# Substitutions in a minibinder against a bacterial RelA/SpoT domain-containing protein

The target was a RelA/SpoT domain-containing protein from bacteria.

Target sequence: MKESPEIQKLEKQLRSTNISAFGFMGTDSRSLSEIINSDMSDLSELGVSITKIVSRMKEITAKAESSLGNWTQIDDRLQARVDEAKGHIICPWPHPAGCAIRITYVRIPETNQDFQWTDLNIHLIEEHNFFEGKGSPYRIEPKELVKIIF

Starting minibinder sequence: MSLLEKVEKLIKIVERAFKVDTSPEEDRKLLKKIIKILEEIKKEYKGEGEAREFLKILIKHLKKVYNGEINPSKFIAFKDTIFVLKEIRKEESQ

This is the structural model for those sequences.
């Protein structure tokens, strides 16, 4: 399918390095549609919806944010903490949305696994089904995310 | 100091910078130091994987930040730096 002019413009913005060295698409050579479709196919195979993923991520962030950067026990296996920096980051899609610069760190002490996400990650997943491109520092692999949060 | 020791030291320097309130002048001096050490790491790094290309991209980007051509939050610039350093560490650990 040929991408519309609007999607082509958006993809150019997502590859821009004015904010981060690698943009939102990193070194991923796939188109925006290919990235989104591949990740959504992975979630379909796992039987997990975007709604459930976002709800769980928001729950973990919310539970951890009150501890002022300290680790919080989320459930019997998972701990999380939150760091926040000054400033905001704007969603690259053409709508009025901005996020705090906030990172949620997650760990599973039993298996020594670590994971992290930003508020912008949650927004992009929820509103745009976008987990970023491979080679972005903020890329979230859907299969790994599901293993960690559930 | 070995390559891995330089990488680990720079990770710690950048991570500590997240924890303190710094002036724009202090941030600029730190950015210059980060670029200098990254150039040293690039000179010594012999890896053939993706991390060498990431390092080239990072250095070019941070120089634009230093020269005032772009103005990302320091949080983003520092996370980019840590990302590349961790990729180098991963490749060196085989």
């Amino acid at each position: 399918m040929k991408e519309s002019p609007e999607i082509q413009k958006l993809e150019k913005q997502l590859r821009s390095t004015n904010i981060s060295a690698f943009g939102f698409m990193g070194t991923d050579s796939r188109s925006l549609s290919e990235i989104i479709n591949s990740d959504m196919s992975d979630l379909s195979e796992l039987g997990v919806s975007i709604t459930k993923i976002v709800s769980r991520m928001k729950e973990i962030t919310a539970k951890a944010e009150s501890s002022l950067g300290n680790w919080t026990q989320i459930d019997d296996r998972l701990q999380a903490r939150v760091d926040e920096a000054k400033g905001h980051i704007i969603c690259p899609w053409p709508h009025p949305a901005g996020c705090a610069i906030r990172i949620t760190y997650v760990r599973i002490p039993e298996t020594n696994q670590d994971f992290q996400w930003t508020d912008l990650n949650i927004h992009l997943i929820e509103e745009h089904n976008f987990f970023e491109g491979k080679g972005s520092p903020y890329r979230i692999e859907p299969k790994e995310l599901v293993k960690i949060i559930f | 100091m070995s390559l891995l020791e330089k990488v680990e030291k720079l990770i710690k320097i950048v991570e500590r910078a997240f924890k303190v309130d710094t002036s724009p002048e202090e941030d600029r001096k730190l950015l210059k130091k980060i670029i200098k050490i990254l150039e040293e790491i690039k000179k010594e790094y012999k890896g053939e994987g993706e991390a060498r290309e990431f390092l080239k991209i990072l250095i070019k980007h941070l120089k634009k930040v230093y020269n005032g051509e772009i103005n990302p939050s320091k949080f983003i610039a520092f996370k980019d730096t840590i990302f590349v350093l961790k990729e180098i560490r991963k490749e060196e650990s085989q």

All structures are computed rather than measured, as is every verdict on whether binding rose, fell or held steady.

## P72V

The first mutant, P72V, was level by the score with the starting design, which remained the reference (the best design so far). Pro72 sat in a binder loop and rested against the target's Ile19, and valine did the same. Both side chains are compact and nonpolar, so the contact apparently did not require proline's ring.

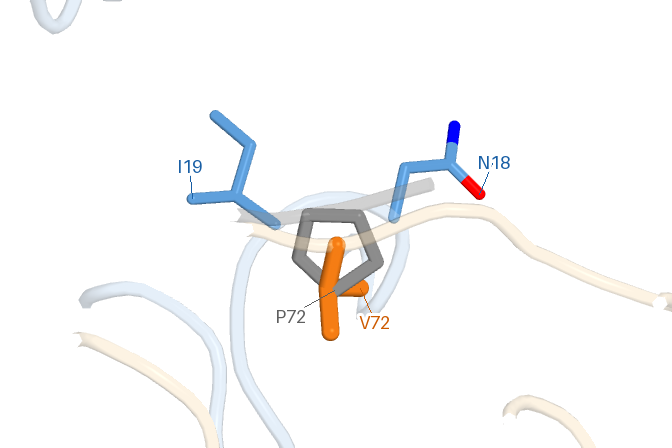
P72V beside target Asn18 and Ile19, with the old side chain in gray, the new one in orange and target residues in blue. In every panel, a dashed line is a polar contact in that particular model; the text follows the consensus of the predictions, so the two can differ.

## T81I

T81I was superior by the score and became the reference. Neither threonine nor isoleucine at this position in the binder's helix 4 kept any contact with the target. Elsewhere, binder Phe54 reached target Gly135, while binder Ile57 and Asp80 lost their packing against target Ala21 and Ser20, respectively. These shifts do not clearly explain the gain. Isoleucine is more hydrophobic and generally suits a helix better, so it may have steadied the binder itself.

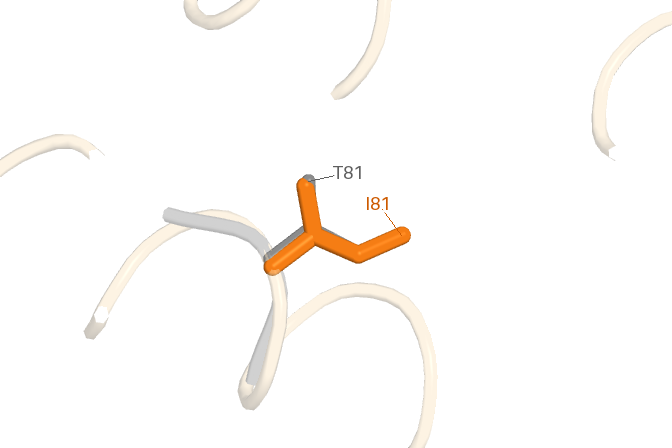
T81I, with no target residue near enough to be drawn.

## P72R

With P72R, the mutant was far inferior by the score. Arginine in this binder loop formed a hydrogen bond to the backbone of target Ile19 but gave up proline's packing against that residue. Since valine had been tolerated, the likely problem was a long, charged side chain where a compact nonpolar one had fitted.

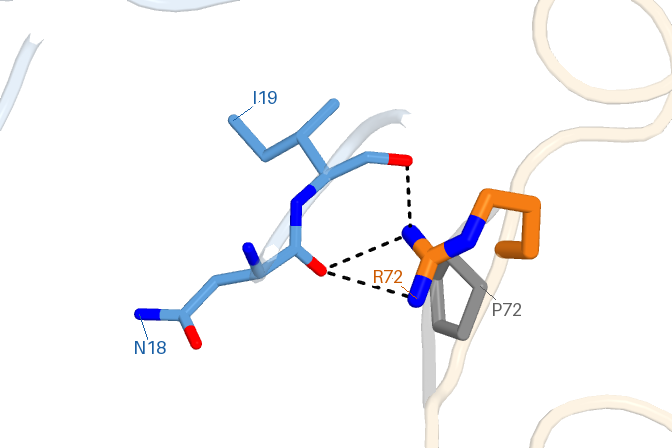
P72R near target Asn18 and Ile19.

## I70L and S73L

Together, I70L and S73L proved superior by the score, and both were carried forward. Both lay in the same binder loop as Pro72. Ile70 had only grazed target Thr17 and Asn18, whereas Leu70 settled against Asn18. Ser73 had made no lasting contact, and Leu73 brushed Ile101 on a target strand. A little more nonpolar contact may have helped, but the gain cannot be assigned to either substitution alone.

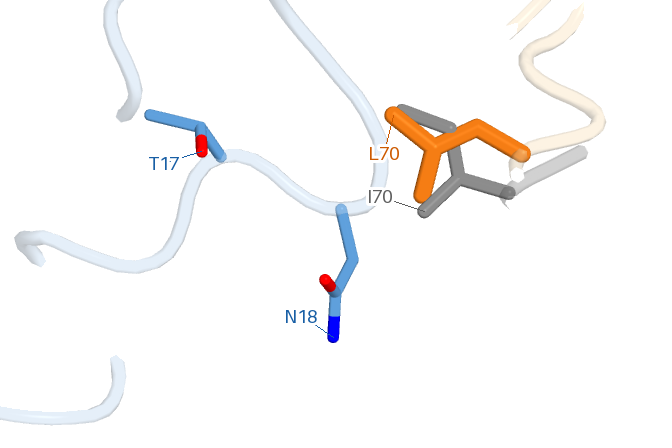
I70L beside target Thr17 and Asn18.

## D80E and F83H

The mutant carrying D80E and F83H, both in helix 4, was far inferior by the score. Asp80 had lain against target Ala21 and hydrogen-bonded to its backbone. The longer glutamate kept those contacts, spread to Ser20, Phe22 and Pro137, and also bonded to the Phe22 backbone.

Meanwhile, binder Phe83 had covered target Phe22 and the loop from Gly135 to Pro137, but the smaller, more polar histidine retained only Pro137. Binder His61 also lost its hydrogen bond to the backbone of target Thr17. These losses may have outweighed glutamate's new contacts, or glutamate may itself have fitted poorly.

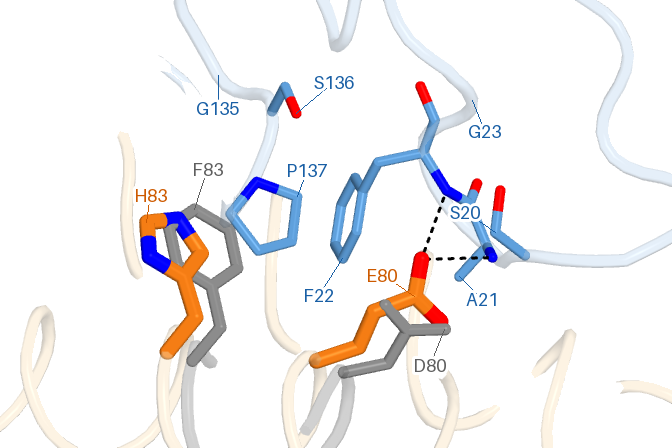
D80E and F83H among target Ser20 to Gly23 and Gly135 to Pro137.

## I57Q and I76G

Pairing I57Q with I76G left the design far inferior by the score. In helix 3, glutamine kept Ile57's contact with target Phe22 and added a hydrogen bond to the Ala21 backbone. In helix 4, Ile76 had leaned on target Ile19 and Ser20, while glycine merely skimmed Tyr138.

Other contacts shifted too. Binder Phe75 exchanged target Ala85 for Tyr138, binder Leu73 reached target Ile89, and binder Lys79 lost its hydrogen bond to target Tyr105. Binder Lys19 also approached the similarly charged target Arg81. Both substitutions removed hydrophobic bulk, and glycine tends to weaken helices, so either could have unsettled the fit.

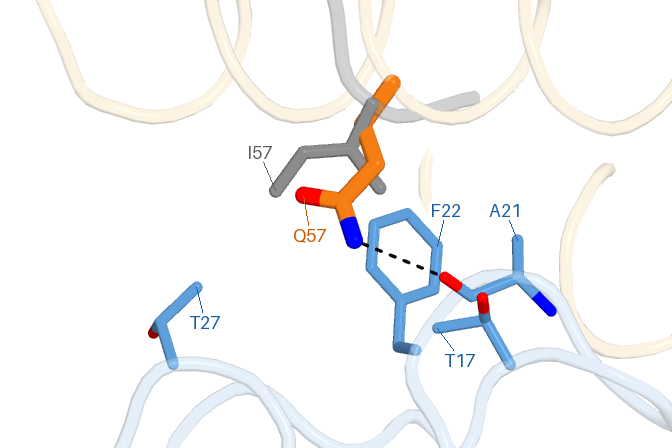
I57Q with target Thr17, Ala21, Phe22 and Thr27.

## P72V

P72V, now made in the reference containing Ile81, Leu70 and Leu73, again left the score essentially unchanged and was not kept. Valine took over the binder proline's contact with target Ile19 as before. The agreement across two backgrounds supported the view that a small nonpolar side chain was sufficient here.

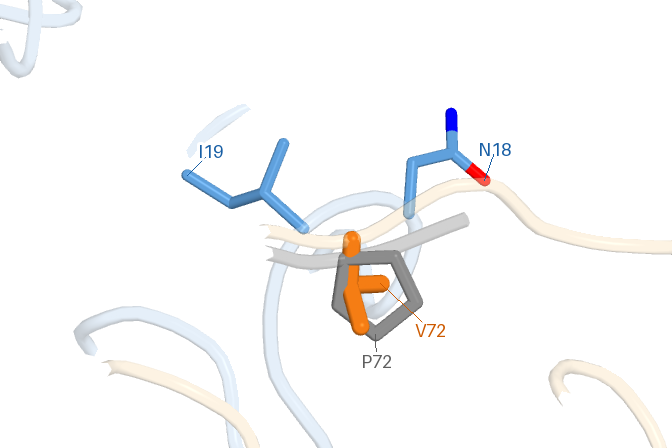
P72V next to target Asn18 and Ile19.

## E53K and D80E

By the score, E53K with D80E was far inferior to the reference. In helix 3, Glu53 had scarcely reached target Thr27, and lysine, with the opposite charge, lay against it. Glu80 again bonded to the backbones of target Ala21 and Phe22 and touched Ser20 and Pro137.

Although binder Phe83 was not substituted this time, it lost contact with target Phe22 and Ser136, and the bond from binder His61 to target Thr17 disappeared again. Glutamate's extra length may have displaced these contacts, though the charge reversal could also have contributed.

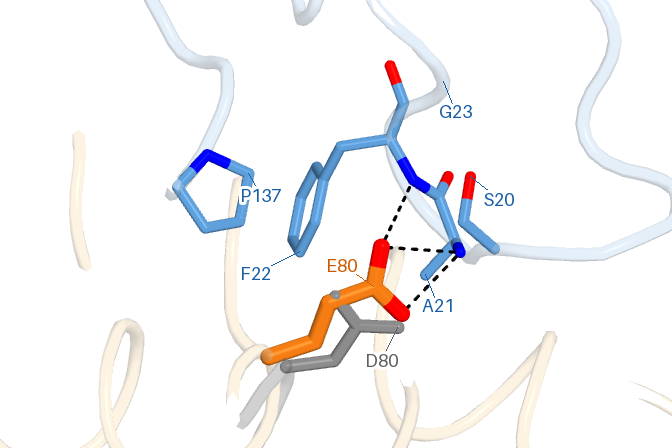
D80E facing target Ser20 to Gly23 and Pro137.

## F75W and D80E

Combining F75W and D80E gave a mutant far inferior by the score. Phe75, in helix 4, had sat on a nonpolar patch formed by Ala85, Ile101 and Ile103 in the target's strands. Tryptophan kept Ile101 but otherwise moved to Ile89 and Tyr138, perhaps because its larger ring system did not fit the original site.

Glu80 bonded to the backbones of target Ala21 and Phe22, and binder Ile57 regained target Ala21. However, binder His61 lost its bond to target Thr17, and binder Phe83 lost target Ser136. Either enlargement could have been responsible for the decline.

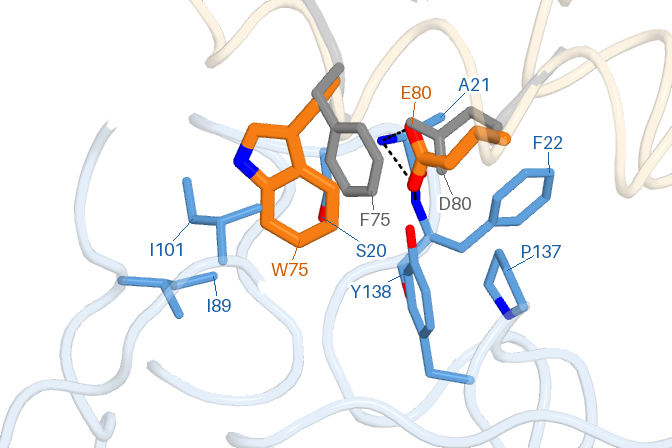
D80E and F75W with target Ser20 to Phe22, Ile89, Ile101, Pro137 and Tyr138.

## I57V

On its own, I57V was inferior by the score. Valine in helix 3 still touched target Phe22, so the contacts alone do not explain the drop. It is one carbon smaller than isoleucine and probably covered the aromatic ring less snugly, or supported the binder's helix less well.

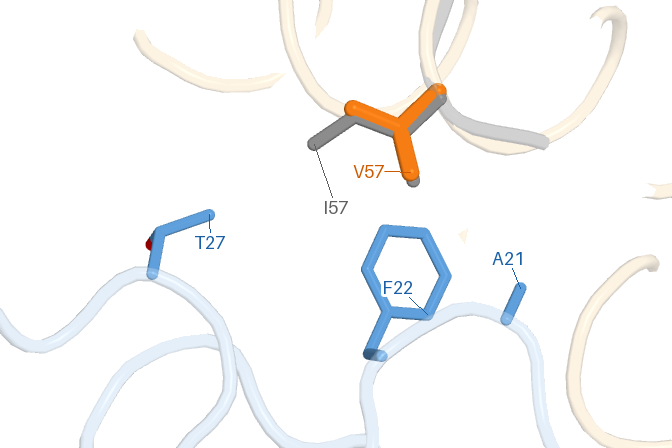
I57V near target Ala21, Phe22 and Thr27.

## L70S and F83N

L70S and F83N together were far inferior by the score, and the mutant could not be placed on the target with confidence. In the reference, loop residue Leu70 had met target Asn18, and Phe83 in helix 4 had spanned target Phe22 and Gly135 to Pro137. Small polar replacements plausibly removed packing needed to hold the binder in position. Without a reliable pose, their contacts and separate effects remained unknown.

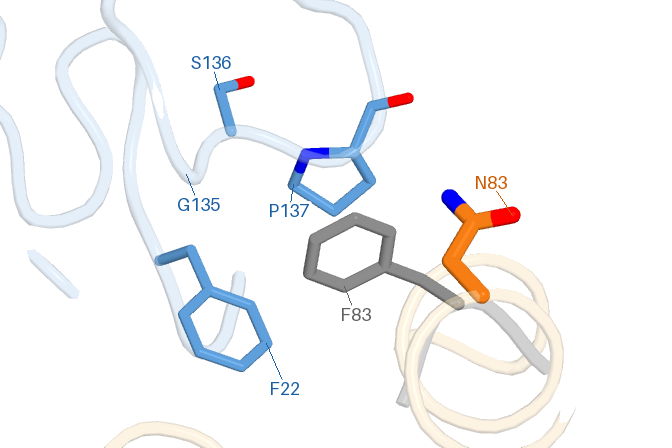
F83N, with the mutant overlaid on the earlier design's pose, beside target Phe22 and Gly135 to Pro137.

## F18Q and K79Q

The mutant with F18Q and K79Q was superior by the score and became the new reference. Position 18, in the binder's helix 1, had no persistent target contact as either phenylalanine or glutamine. In helix 4, Gln79 preserved Lys79's packing against target Ile103 but lost its hydrogen bond to Tyr105.

The contacts offer no direct explanation for the gain. A neutral side chain may have suited the nonpolar Ile103 better, or glutamine at 18 may have benefited the binder itself.

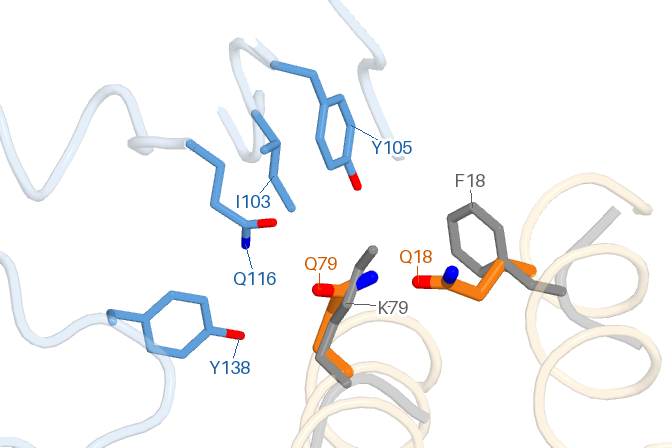
K79Q and F18Q, shown with target Ile103, Tyr105, Gln116 and Tyr138.

## L70Y

L70Y was about equal to the reference by the score, so leucine stayed. In this reference, the binder's Leu70 only lightly touched target Thr17 and Asn18, while tyrosine pressed against both. The loop position evidently had room for an aromatic ring, but fuller contact with these polar residues brought no predicted advantage.

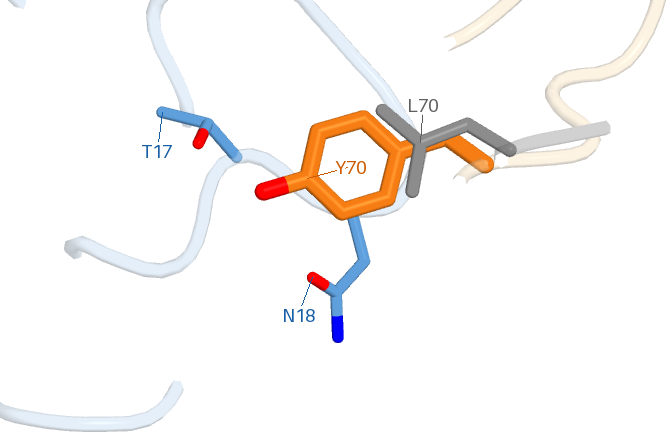
L70Y alongside target Thr17 and Asn18.

## D80E and V84I

Introducing D80E and V84I into helix 4 made the design far inferior by the score. Ile84 touched target Phe22 just as valine had. Glu80 again extended from target Ala21 to Ser20, Phe22 and Pro137, adding the bond to the Phe22 backbone, while binder Phe83 lost target Phe22 and Ser136. Longer side chains may have crowded this region.

D80E had now accompanied a large decline with four different partners, and position 83 had lost Ser136 each time. That made glutamate the likely common cause, although it was never tested alone.

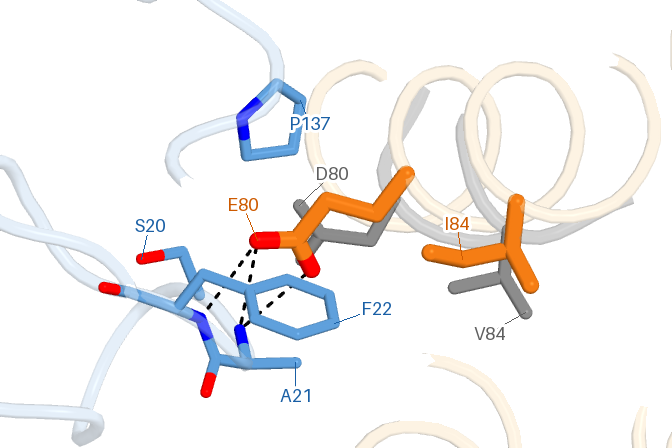
D80E and V84I around target Ser20 to Phe22 and Pro137.

## L73S and Q79K

L73S and Q79K, both returns to starting residues, were jointly inferior by the score. Serine gave up the binder loop's faint contacts with target His88 and Ile101. Lysine in helix 4 kept target Ile103 and restored the hydrogen bond to Tyr105, while target Ile19 passed from binder Pro72 to binder Ile76. The result suggested that Leu73, Gln79 or both were useful, and that regaining the bond could not make up for their loss.

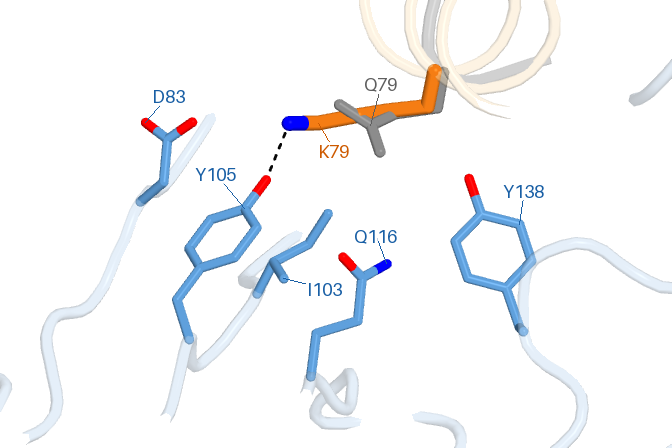
Q79K with target Asp83, Ile103, Tyr105, Gln116 and Tyr138.

## F54M and I76Y

The score placed F54M with I76Y as inferior to the reference. Phe54, in helix 3, had contacted target Phe22, Thr27 and Gly135, but methionine retained only Phe22. In helix 4, Ile76 had rested on target Ser20, whereas tyrosine reached Ile19, Ile89 and Tyr138.

Binder Asp80 gained target Ser20 and binder Phe83 gained target Gly135, but binder Gln79 lost target Ile103. Losing the broad ring at 54, adding bulk at 76, or both could account for the decline.

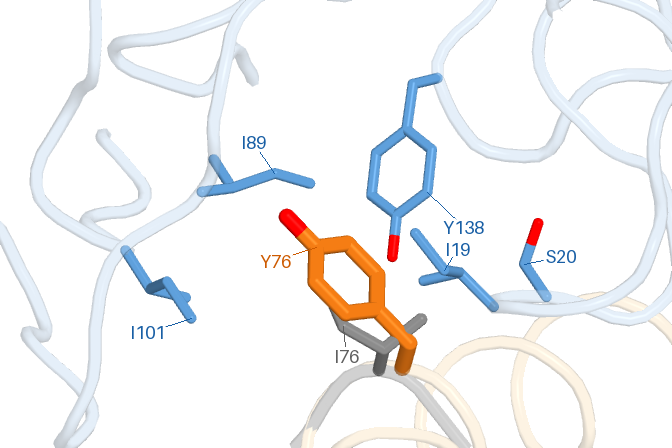
I76Y among target Ile19, Ser20, Ile89, Ile101 and Tyr138.

## L73Y and Q79N

With L73Y and Q79N, the mutant roughly matched the reference by the score, and neither substitution was kept. In the binder loop, tyrosine replaced leucine's glancing contacts with packing against target Gly87 and Ile101. In helix 4, the shorter asparagine left target Ile103 and hydrogen-bonded to Tyr138. Binder Ile76 gained target Ile101, and binder Pro72 lost target Ile19. Both positions may be tolerant, or a gain at one may have offset a loss at the other.

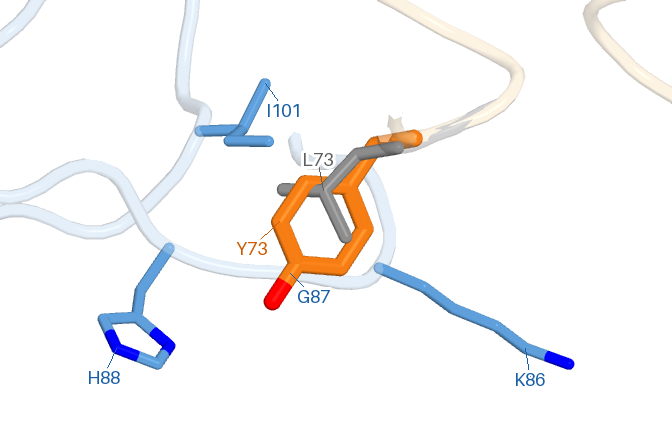
L73Y beside target Lys86, Gly87, His88 and Ile101.

## The final design

The best design was the reference established by F18Q and K79Q, which also carried T81I, I70L and S73L. It was far superior to the starting design by the score, and its interface was predicted with confidence.

Final sequence: MSLLEKVEKLIKIVERAQKVDTSPEEDRKLLKKIIKILEEIKKEYKGEGEAREFLKILIKHLKKVYNGELNPLKFIAFQDIIFVLKEIRKEESQ

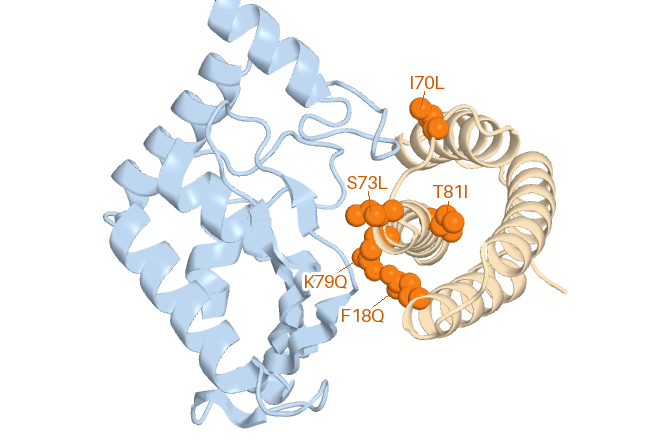
The whole final complex, with the target in pale blue, the binder in pale orange and side chains that differ from the start as orange spheres.

## What this target wants from a binder

The predictions favored close hydrophobic packing around target Phe22, supplied by binder Phe54, Ile57, Phe83 and Val84, with Phe83 also covering target Ser136 and Pro137. Binder Phe75 occupied a second nonpolar patch at target Ala85, Ile101 and Ile103. Mutants with smaller or more polar residues at 54, 57 or 83, or larger ones at 75 or 84, all fared worse, though only I57V was tested alone.

Along the target loop from Thr17 to Ala21, the models favored keeping binder His61 and the short Asp80 for backbone hydrogen bonds, isoleucine at 76, and compact proline or valine at 72. Positions 70 and 73 accepted leucine or tyrosine, and 79 accepted a neutral amide, with paired substitutions leaving individual contributions uncertain. Isoleucine at 81 improved the prediction without steadily touching the target.

The predictions argued against arginine at 72, glutamate at 80, and probably glycine or tyrosine at 76. An added hydrogen bond was a poor guide to predicted binding when it came at the expense of existing packing.